Mutating a nanobody against 5-deoxy-glucuronate isomerase

The target was bacterial 5-deoxy-glucuronate isomerase: MVHNLDGINYGENVLCKINGENKEMLMDISIDKLKQGEHKEYNEKNKEIAVLILTGKVKITWLNNSEIMQRKSVFDEDPWCLHVPKATKVTIEAEEESELIIQCTGNKESFTAKFYAPEDCQSDIFGEGTWNGTARRVVRTVFDYKNAPYSNMVMGEVITYPGKWSSYPPHHHPQPEVYYYKFNKPQGLGLCLIGDDAYKISDNSFATIPGGLVHPQSSAPGYAMYYCWMIRHLENNPWVDRIDVPEHKWLWEKDVKIWPEK

The starting nanobody, numbered sequentially rather than by an antibody scheme, was: QVQLQESGGGLVQPGGSLRLSCSASGSISNNYPRGWYRQALGKQRELVANILENGKTHYIDSVKGRFTISRDNAKNMVYLQMNSLKPEDTAVYFCNALKKSPIYPHLYKIYWGQGTQVTVSS

Predicted structure:
Amino acid sequence: MVHNLDGINYGENVLCKINGENKEMLMDISIDKLKQGEHKEYNEKNKEIAVLILTGKVKITWLNNSEIMQRKSVFDEDPWCLHVPKATKVTIEAEEESELIIQCTGNKESFTAKFYAPEDCQSDIFGEGTWNGTARRVVRTVFDYKNAPYSNMVMGEVITYPGKWSSYPPHHHPQPEVYYYKFNKPQGLGLCLIGDDAYKISDNSFATIPGGLVHPQSSAPGYAMYYCWMIRHLENNPWVDRIDVPEHKWLWEKDVKIWPEK
Amino acid sequence: QVQLQESGGGLVQPGGSLRLSCSASGSISNNYPRGWYRQALGKQRELVANILENGKTHYIDSVKGRFTISRDNAKNMVYLQMNSLKPEDTAVYFCNALKKSPIYPHLYKIYWGQGTQVTVSS
Repeated sequence: MVHNLDGINYGENVLCKINGENKEMLMDISIDKLKQGEHKEYNEKNKEIAVLILTGKVKITWLNNSEIMQRKSVFDEDPWCLHVPKATKVTIEAEEESELIIQCTGNKESFTAKFYAPEDCQSDIFGEGTWNGTARRVVRTVFDYKNAPYSNMVMGEVITYPGKWSSYPPHHHPQPEVYYYKFNKPQGLGLCLIGDDAYKISDNSFATIPGGLVHPQSSAPGYAMYYCWMIRHLENNPWVDRIDVPEHKWLWEKDVKIWPEK
Repeated sequence: QVQLQESGGGLVQPGGSLRLSCSASGSISNNYPRGWYRQALGKQRELVANILENGKTHYIDSVKGRFTISRDNAKNMVYLQMNSLKPEDTAVYFCNALKKSPIYPHLYKIYWGQGTQVTVSS
């Protein structure tokens, strides 16, 4: 299902809560907007926390560490993120008006906190040169099972090129997934399929994708579509792969011909 | 395809030691983590230990200081040295390995072994 946050208000803008809204996503996710000079504290006794900057400039402090996260555009700059285990206080001081994604989920295990700088999350270009470039997108993985097997969640970013597709070819997985969307222009639009339903995507939309639902998506011509993708690993079943829809697998055949080629 | 085979399980008294081994047939990706998991009767499978591609290790709290994970990438092996075994360590132990997807360059497939029984009983 796709939802709209009637703009982003200062303070917490909730996408899902484990014990509340969209609880089947098994995560606490919010967009937190801070005024210049504002302080914010996050301290979760039983949950891991990931803090990703969308825009602005903040000083972030955890344990005896302090770092600056600064970002002008999710389209032009790779992300900054702090990922901490349970019972780790995180303090934010906004040096500019700033927007952050906060992702939390339950995790009994202690692990070493990690600060991700842009060089740790560099953009890769996918879909270049296939299907006449109609699925070209930027992919950035902040953390997943490969670099954080102790975590119960995944965080990454995708930029769908104007007029192109992502989350394609159509596929599904049992783990629940949330997308948070931005467009390079506030009037930007896109489409997402979730199972058998089609949804319009607008700036500051978010998608809740229950397990087993196919979810391909596209951006309208002229608009780049950013989304942060956040997945909850399931117990005994971490997200590491996908299940392709069989009727679309022909797109991977060698020398596939795309109309109007004959 | 990748097939994984655990060995080294068995019956042991409390305080004893076992060393589990996991061999892989087929090609696996050595730049990816390896892990040991366990499943006790009537419970869900749980993580025991991971070893990352850079050699860093992670253990669940109940086994820290008693268990040691190691890997030998040249032989496609992962090991679990289990010392000071307790009755609550009784479970079927599974290893895993990952192989980079031939279709999706940012994804991978996870493979599991058949499991080896560890029983800690006096």

All structures and binding outcomes here were computed, not measured.

The first trial made p.His106Val + p.Ile110Tyr in the binder's CDR3 loop, and predicted binding went down sharply. His106 had rested on target Phe126, and Ile110 on target Tyr145 and Val240. Tyrosine may have been too bulky for the latter spot, but the variant could not be placed reliably on the target. The starting design stayed.

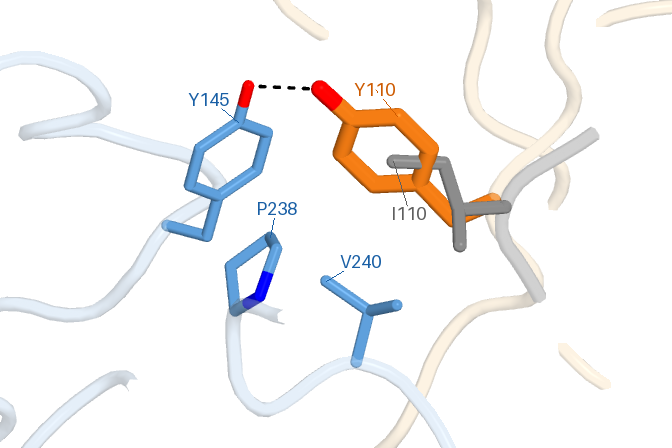
p.Ile110Tyr beside target Tyr145, Pro238 and Val240, with the old side chain gray, the new one orange and target residues blue. These views use one predicted model apiece and draw its polar contacts as dashes; the discussion ignores those that don't recur across predictions.

Binding, given p.Leu98Ile + p.Ile103Gln + p.Tyr104Phe in CDR3, was predicted to drop steeply. Leu98 had touched target Tyr145, Ile103 had leaned on target Trp252, and Tyr104 had hydrogen-bonded to target Asp244 and Trp252. Phenylalanine lacks the hydroxyl for such bonds, though without a dependable model of the complex the cause remained open.

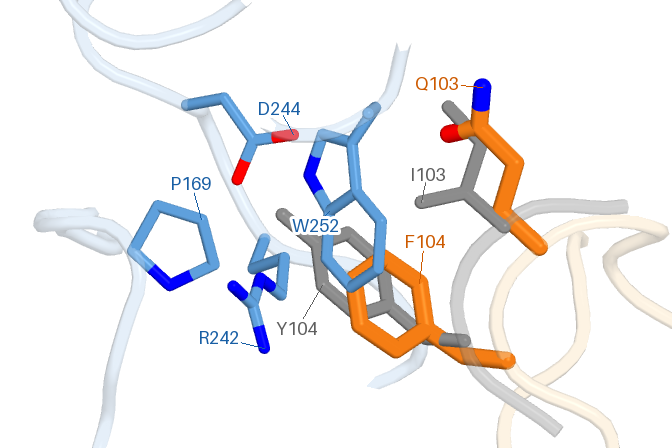
p.Tyr104Phe and p.Ile103Gln near target Arg242, Asp244 and Trp252.

Under p.Tyr59Gly + p.Ile103Leu + p.Tyr108Arg, modelled affinity fell far below that of the start, and no clear binding mode emerged. Tyr59 in CDR2 had made no lasting contact, although glycine could have loosened the fold. Tyr108 in CDR3 had lain against target Tyr145, Lys146 and Val240 and hydrogen-bonded to target Asp144. Arginine would replace that ring with a positive charge close to the lysine.

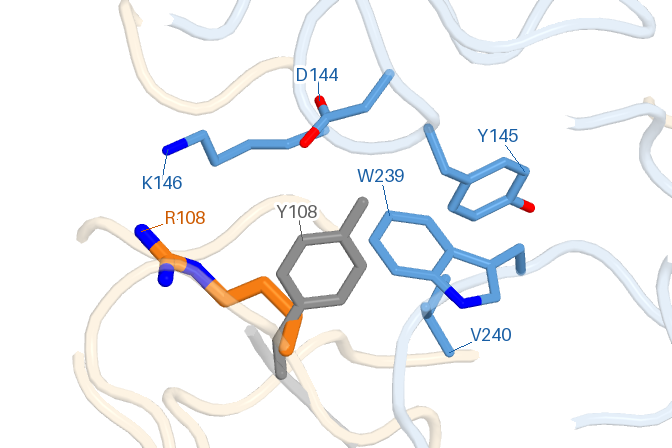
p.Tyr108Arg among target Asp144, Tyr145, Lys146 and Val240.

After p.Lys56Ser + p.His58Tyr + p.Ile110Leu, the binder showed a predicted gain in affinity. In CDR2, Tyr58 kept histidine's contacts with target Phe111 and Tyr150 and added a hydrogen bond to target Glu109, plausibly because its hydroxyl reaches farther. Leu110 stayed on target Tyr145 while trading Val240 for Pro238, and binder position 56 had no steady contact either way. All three mutations were carried forward as the best design so far.

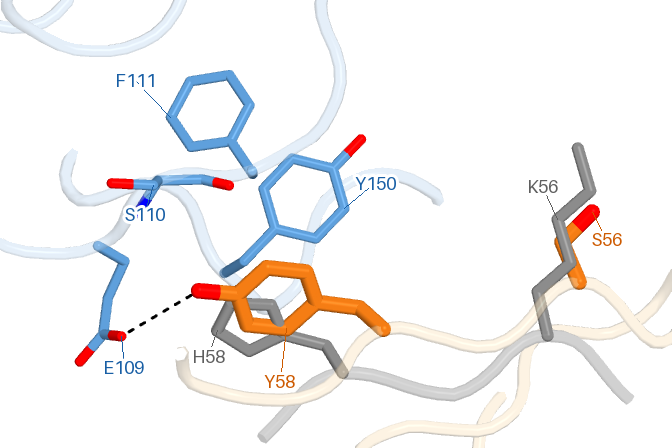
p.His58Tyr and p.Lys56Ser with target Glu109, Phe111 and Tyr150.

The affinity prediction for p.Leu52Met + p.Tyr58Lys + p.Leu107Thr was a large decline from the best design so far. Leu52 in CDR2 had sat on target Pro149, and Leu107 in CDR3 on target Trp239 and Arg242. The new complex was too uncertain to read, but threonine offers less nonpolar surface, and lysine has no ring to set against target Phe111 and Tyr150.

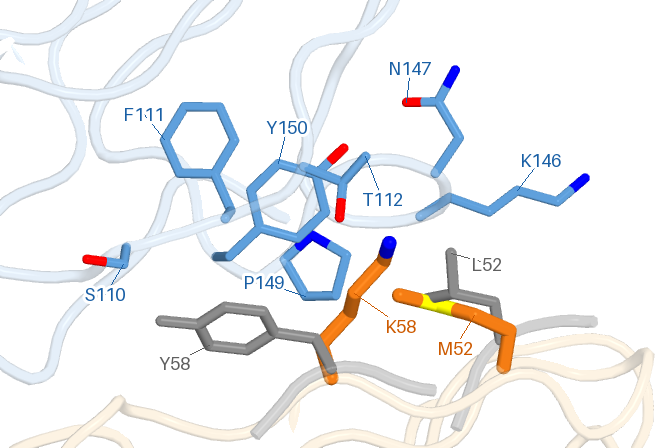
p.Tyr58Lys and p.Leu52Met near target Phe111, Pro149 and Tyr150.

The p.Leu52Met + p.Tyr108Glu + p.Leu110Ile variant was expected to lose much of its affinity, and its position on the target was unresolved. Isoleucine merely restored a starting residue, while methionine changed the side chain facing target Pro149. Glutamate removed the binder's Tyr108 ring and may have been repelled by target Asp144.

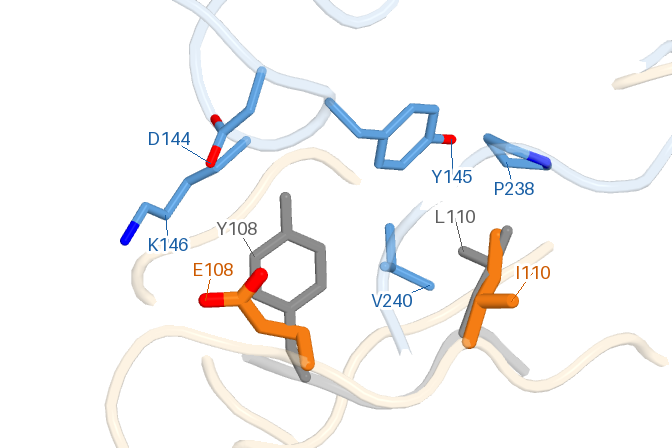
p.Tyr108Glu and p.Leu110Ile with target Asp144, Tyr145, Lys146 and Pro238.

When the next trial made p.Pro33Leu + p.Asn96Ala + p.Leu107Gly, computed binding went down. Leu33 in CDR1 reached target Pro149 as well as Lys146. In CDR3, however, Ala96 lost the hydrogen bond to target Tyr145, and Gly107 only grazed the target where leucine had covered Trp239 and Arg242. Binder Tyr58 also lost its bond to target Glu109. These losses apparently outweighed the new contacts.

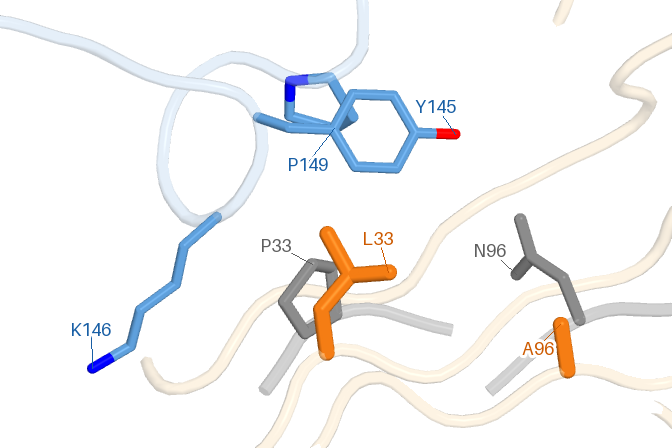
p.Pro33Leu and p.Asn96Ala beside target Tyr145, Lys146 and Pro149.

Predicted binding, given p.Asn31Ile + p.Tyr32Phe + p.Ile103Glu, rose. The mutated CDR1 residues let go of target Lys146, as did binder Pro33, while binder Arg34 settled against that lysine and hydrogen-bonded to its backbone. Glu103 lay on target Trp252, as isoleucine had. The rearrangement around the lysine may explain the gain, but no single mutation could be credited. All three joined the best design so far.

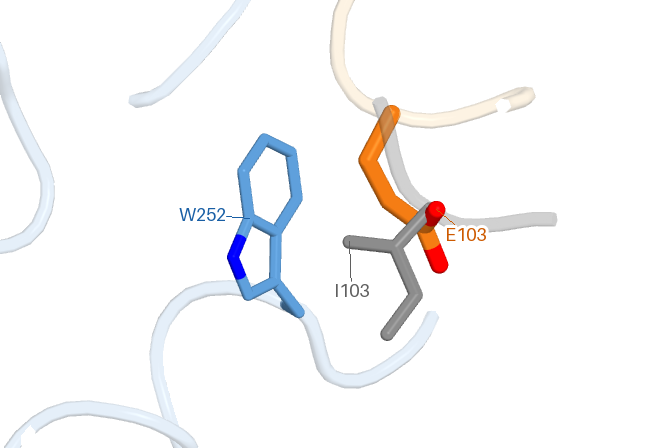
p.Ile103Glu next to target Trp252.

For p.Leu98Asp + p.Tyr104Val + p.His106Gln, the computed result was a steep decline in affinity, with no trustworthy structure. Aspartate put a charge where Leu98 had nestled against target Tyr145 and Lys146. Valine was probably too short to span target Pro169, Arg242 and Trp252 as Tyr104 had. His106 had also been engaged, touching target Val139 and hydrogen-bonding to target Arg242.

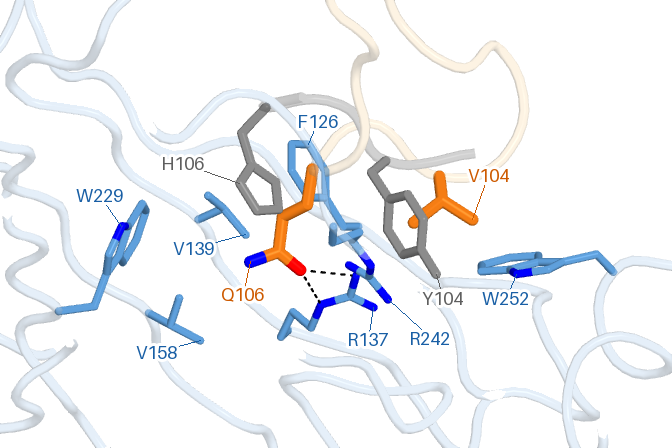
p.Tyr104Val and p.His106Gln among target Phe126, Val139, Arg242 and Trp252.

The p.Tyr58Ser + p.Tyr104Leu + p.Tyr108Phe variant was predicted to lose affinity. Ser58 only brushed target Tyr150, and Leu104 kept contact with target Trp252 but made no hydrogen bonds. Phe108 lost the hydrogen bond to target Lys146, yet still lay against it and kept the backbone pairing with target Val240. The ring alone thus seemed to do part of that tyrosine's job.

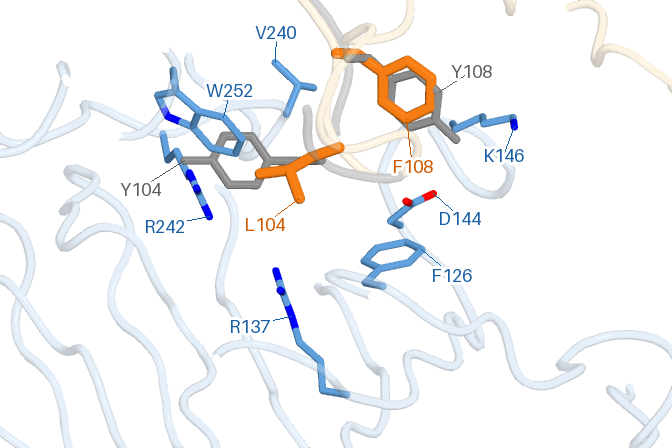
p.Tyr108Phe and p.Tyr104Leu with target Lys146, Val240, Arg242 and Trp252.

With p.Tyr58His + p.His106Gly + p.Leu110Ile in the binder, modelled binding went down a long way. His58 still met target Phe111 and Tyr150 but gave up the bond to target Glu109, while Ile110 touched target Tyr145 and Val240. Gly106 lost histidine's contacts with target Val139 and Arg242, and may also have made CDR3 floppier.

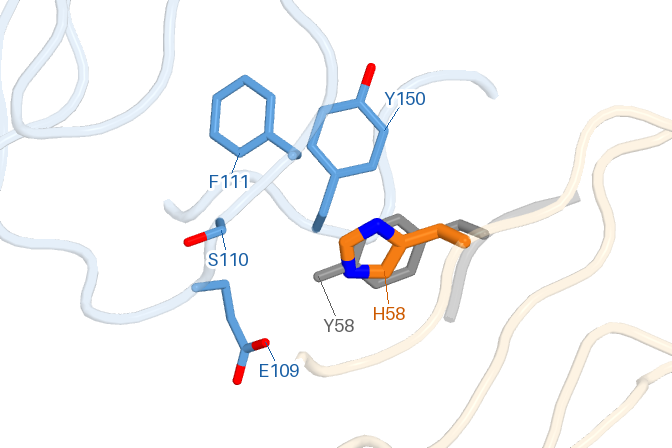
p.Tyr58His beside target Glu109, Phe111 and Tyr150.

Binding, given p.Glu53Tyr + p.Leu98Tyr + p.Tyr108Asp, was expected to drop heavily. All three original residues had contacted target Lys146, with Glu53 in CDR2 forming a salt bridge. No convincing complex was found, but removing that charge pair, enlarging Leu98 and losing the Tyr108 ring probably disrupted the binder's fit around the lysine.

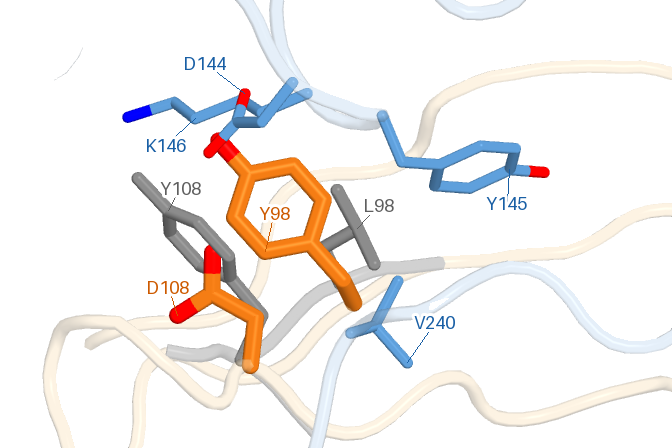
p.Tyr108Asp and p.Leu98Tyr, overlaid on the earlier design's pose, with target Asp144, Tyr145, Lys146 and Val240.

Under p.Arg34Met + p.Leu52Thr + p.His106Gly, predicted affinity went down sharply. Met34 lost arginine's hold on target Lys146, and the salt bridge from binder Glu53 disappeared too. Thr52 left target Asn147 and Pro149, while Gly106 merely skimmed target Phe126. Both trials containing Gly106 had fared badly, although neither tested it alone.

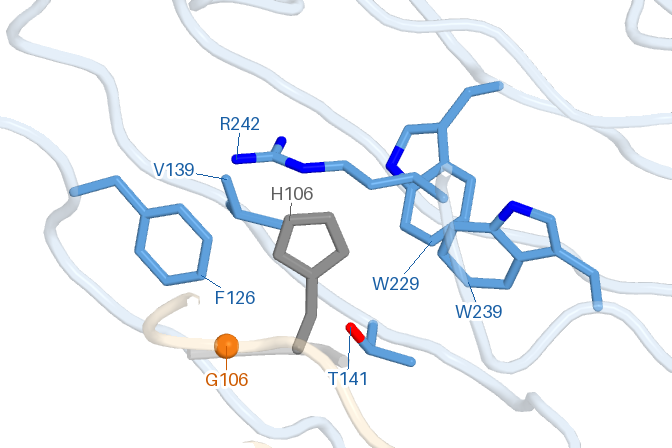
p.His106Gly near target Phe126, Val139 and Arg242.

After p.Tyr58Thr + p.Glu103Ser + p.Tyr108Met, the binder showed a large loss in computed affinity and no settled orientation. Serine shortened the side chain on target Trp252, and the other mutations removed the rings facing target Phe111, Tyr150 and Lys146. Methionine is uncharged, hinting that avoiding charge at binder position 108 might not be enough.

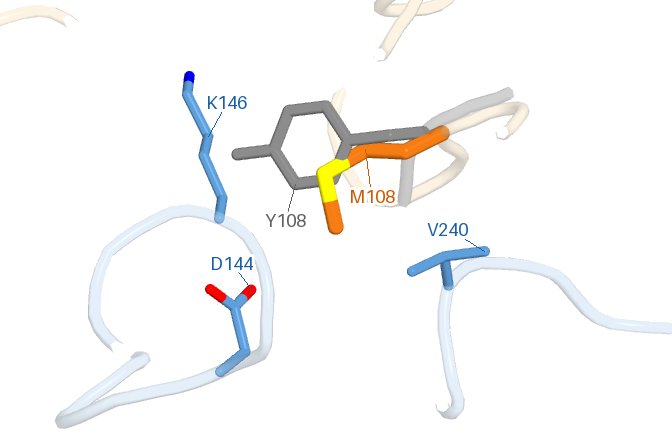
p.Tyr108Met with target Asp144, Lys146 and Val240.

The prediction for p.Arg34Tyr + p.Leu98Ile + p.Pro105Glu was a decline in affinity from the best design so far. Glu105 in CDR3 stayed on target Phe126 and gained a salt bridge to target Arg137, and Ile98 kept leucine's contacts. But Tyr34 no longer held target Lys146, and binder Glu103 slipped off target Trp252. The new charge pair apparently could not make up the difference.

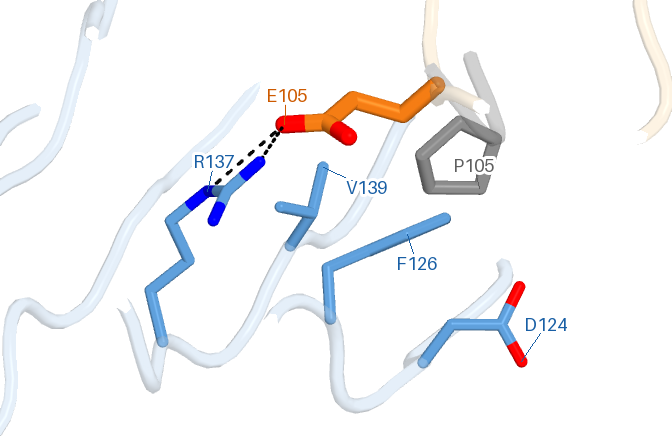
p.Pro105Glu beside target Phe126, Arg137 and Val139.

The p.Tyr58Val + p.Tyr104Phe + p.Leu110Tyr variant lost a great deal of modelled affinity and could not be positioned with any certainty. It removed the hydroxyls available to target Glu109, Asp244 and Trp252, and put a bulky ring where leucine had met target Val240. Both Phe104 and Tyr110 had appeared in earlier large losses, always alongside other mutations.

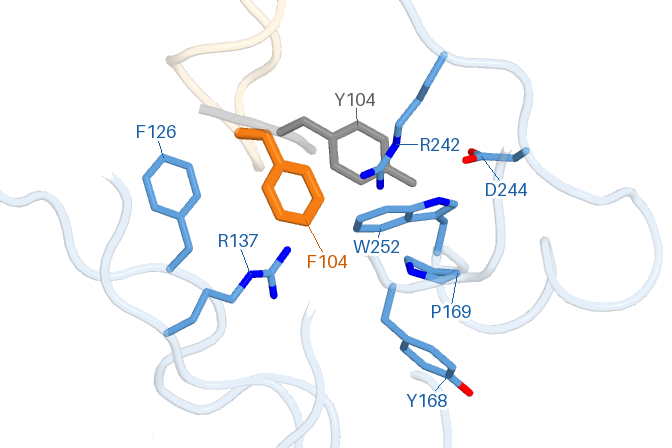
p.Tyr104Phe among target Pro169, Arg242, Asp244 and Trp252.

When a trial made p.Asn30Ser + p.Leu52Asn, predicted binding went up. Position 30 in CDR1 had no regular contact before or after, and Asn52 only lightly met target Lys146 and Asn147, whereas leucine had rested on target Asn147 and Pro149. Farther away, binder Tyr104 gained a hydrogen bond to target Arg242 and left target Pro169. The contacts at the mutated sites did not explain the gain. Both mutations were kept.

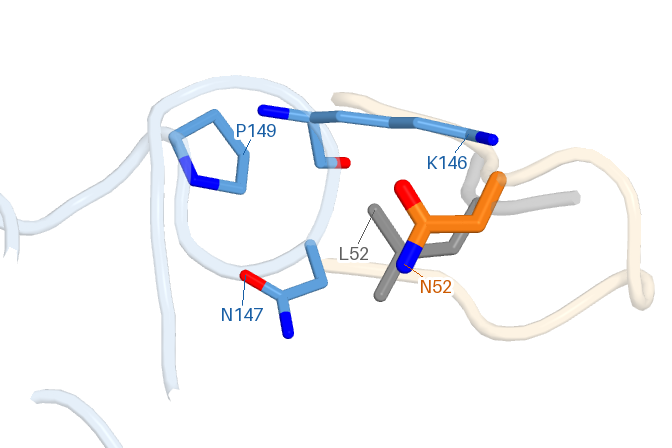
p.Leu52Asn near target Lys146, Asn147 and Pro149.

The best design overall carried p.Asn30Ser + p.Asn31Ile + p.Tyr32Phe + p.Leu52Asn + p.Lys56Ser + p.His58Tyr + p.Ile103Glu + p.Ile110Leu. It was predicted to bind far better than the start, through a confidently modelled interface. Its sequence was: QVQLQESGGGLVQPGGSLRLSCSASGSISSIFPRGWYRQALGKQRELVANINENGSTYYIDSVKGRFTISRDNAKNMVYLQMNSLKPEDTAVYFCNALKKSPEYPHLYKLYWGQGTQVTVSS

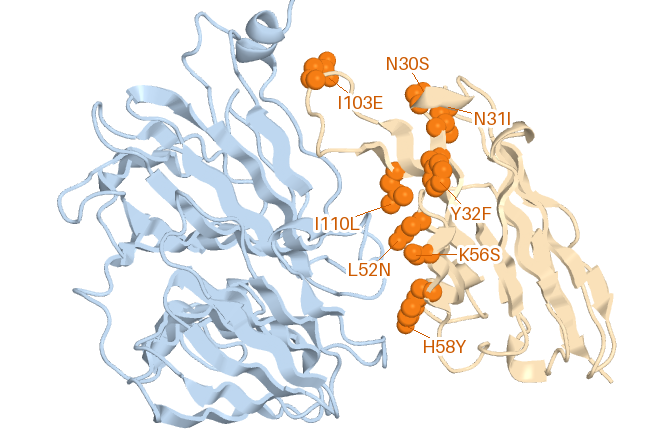
The whole final complex, with the target pale blue, the binder pale orange and side chains that differ from the start as orange spheres.

The predictions favored a binder that surrounded target Tyr145 and Lys146. Binder Tyr37 and Asn96 hydrogen-bonded to the tyrosine, with the aliphatic Leu98 and Leu110 against it. The lysine was held by binder Arg34 at its backbone, Glu53 at its charge and Tyr108 alongside, the last also pairing backbones with target Val240.

Around that center, they favored tyrosine at binder position 58, offering a ring to target Phe111 and Tyr150 and a hydroxyl to target Glu109, and at binder position 104, against target Arg242 and Trp252. Nonpolar support came from binder Leu47 on target Pro149 and Tyr150, binder Pro105 on target Phe126, and binder Leu107 on target Trp239 and Arg242. Binder positions 52 and 103 accepted the polar asparagine and glutamate, respectively.

The predictions disfavored designs that replaced binder Tyr58, Tyr104, Tyr108 or Arg34, shrank His106 or Leu107, or put a large ring at position 98 or 110. Because mutations always came in groups, each of these preferences remained an inference.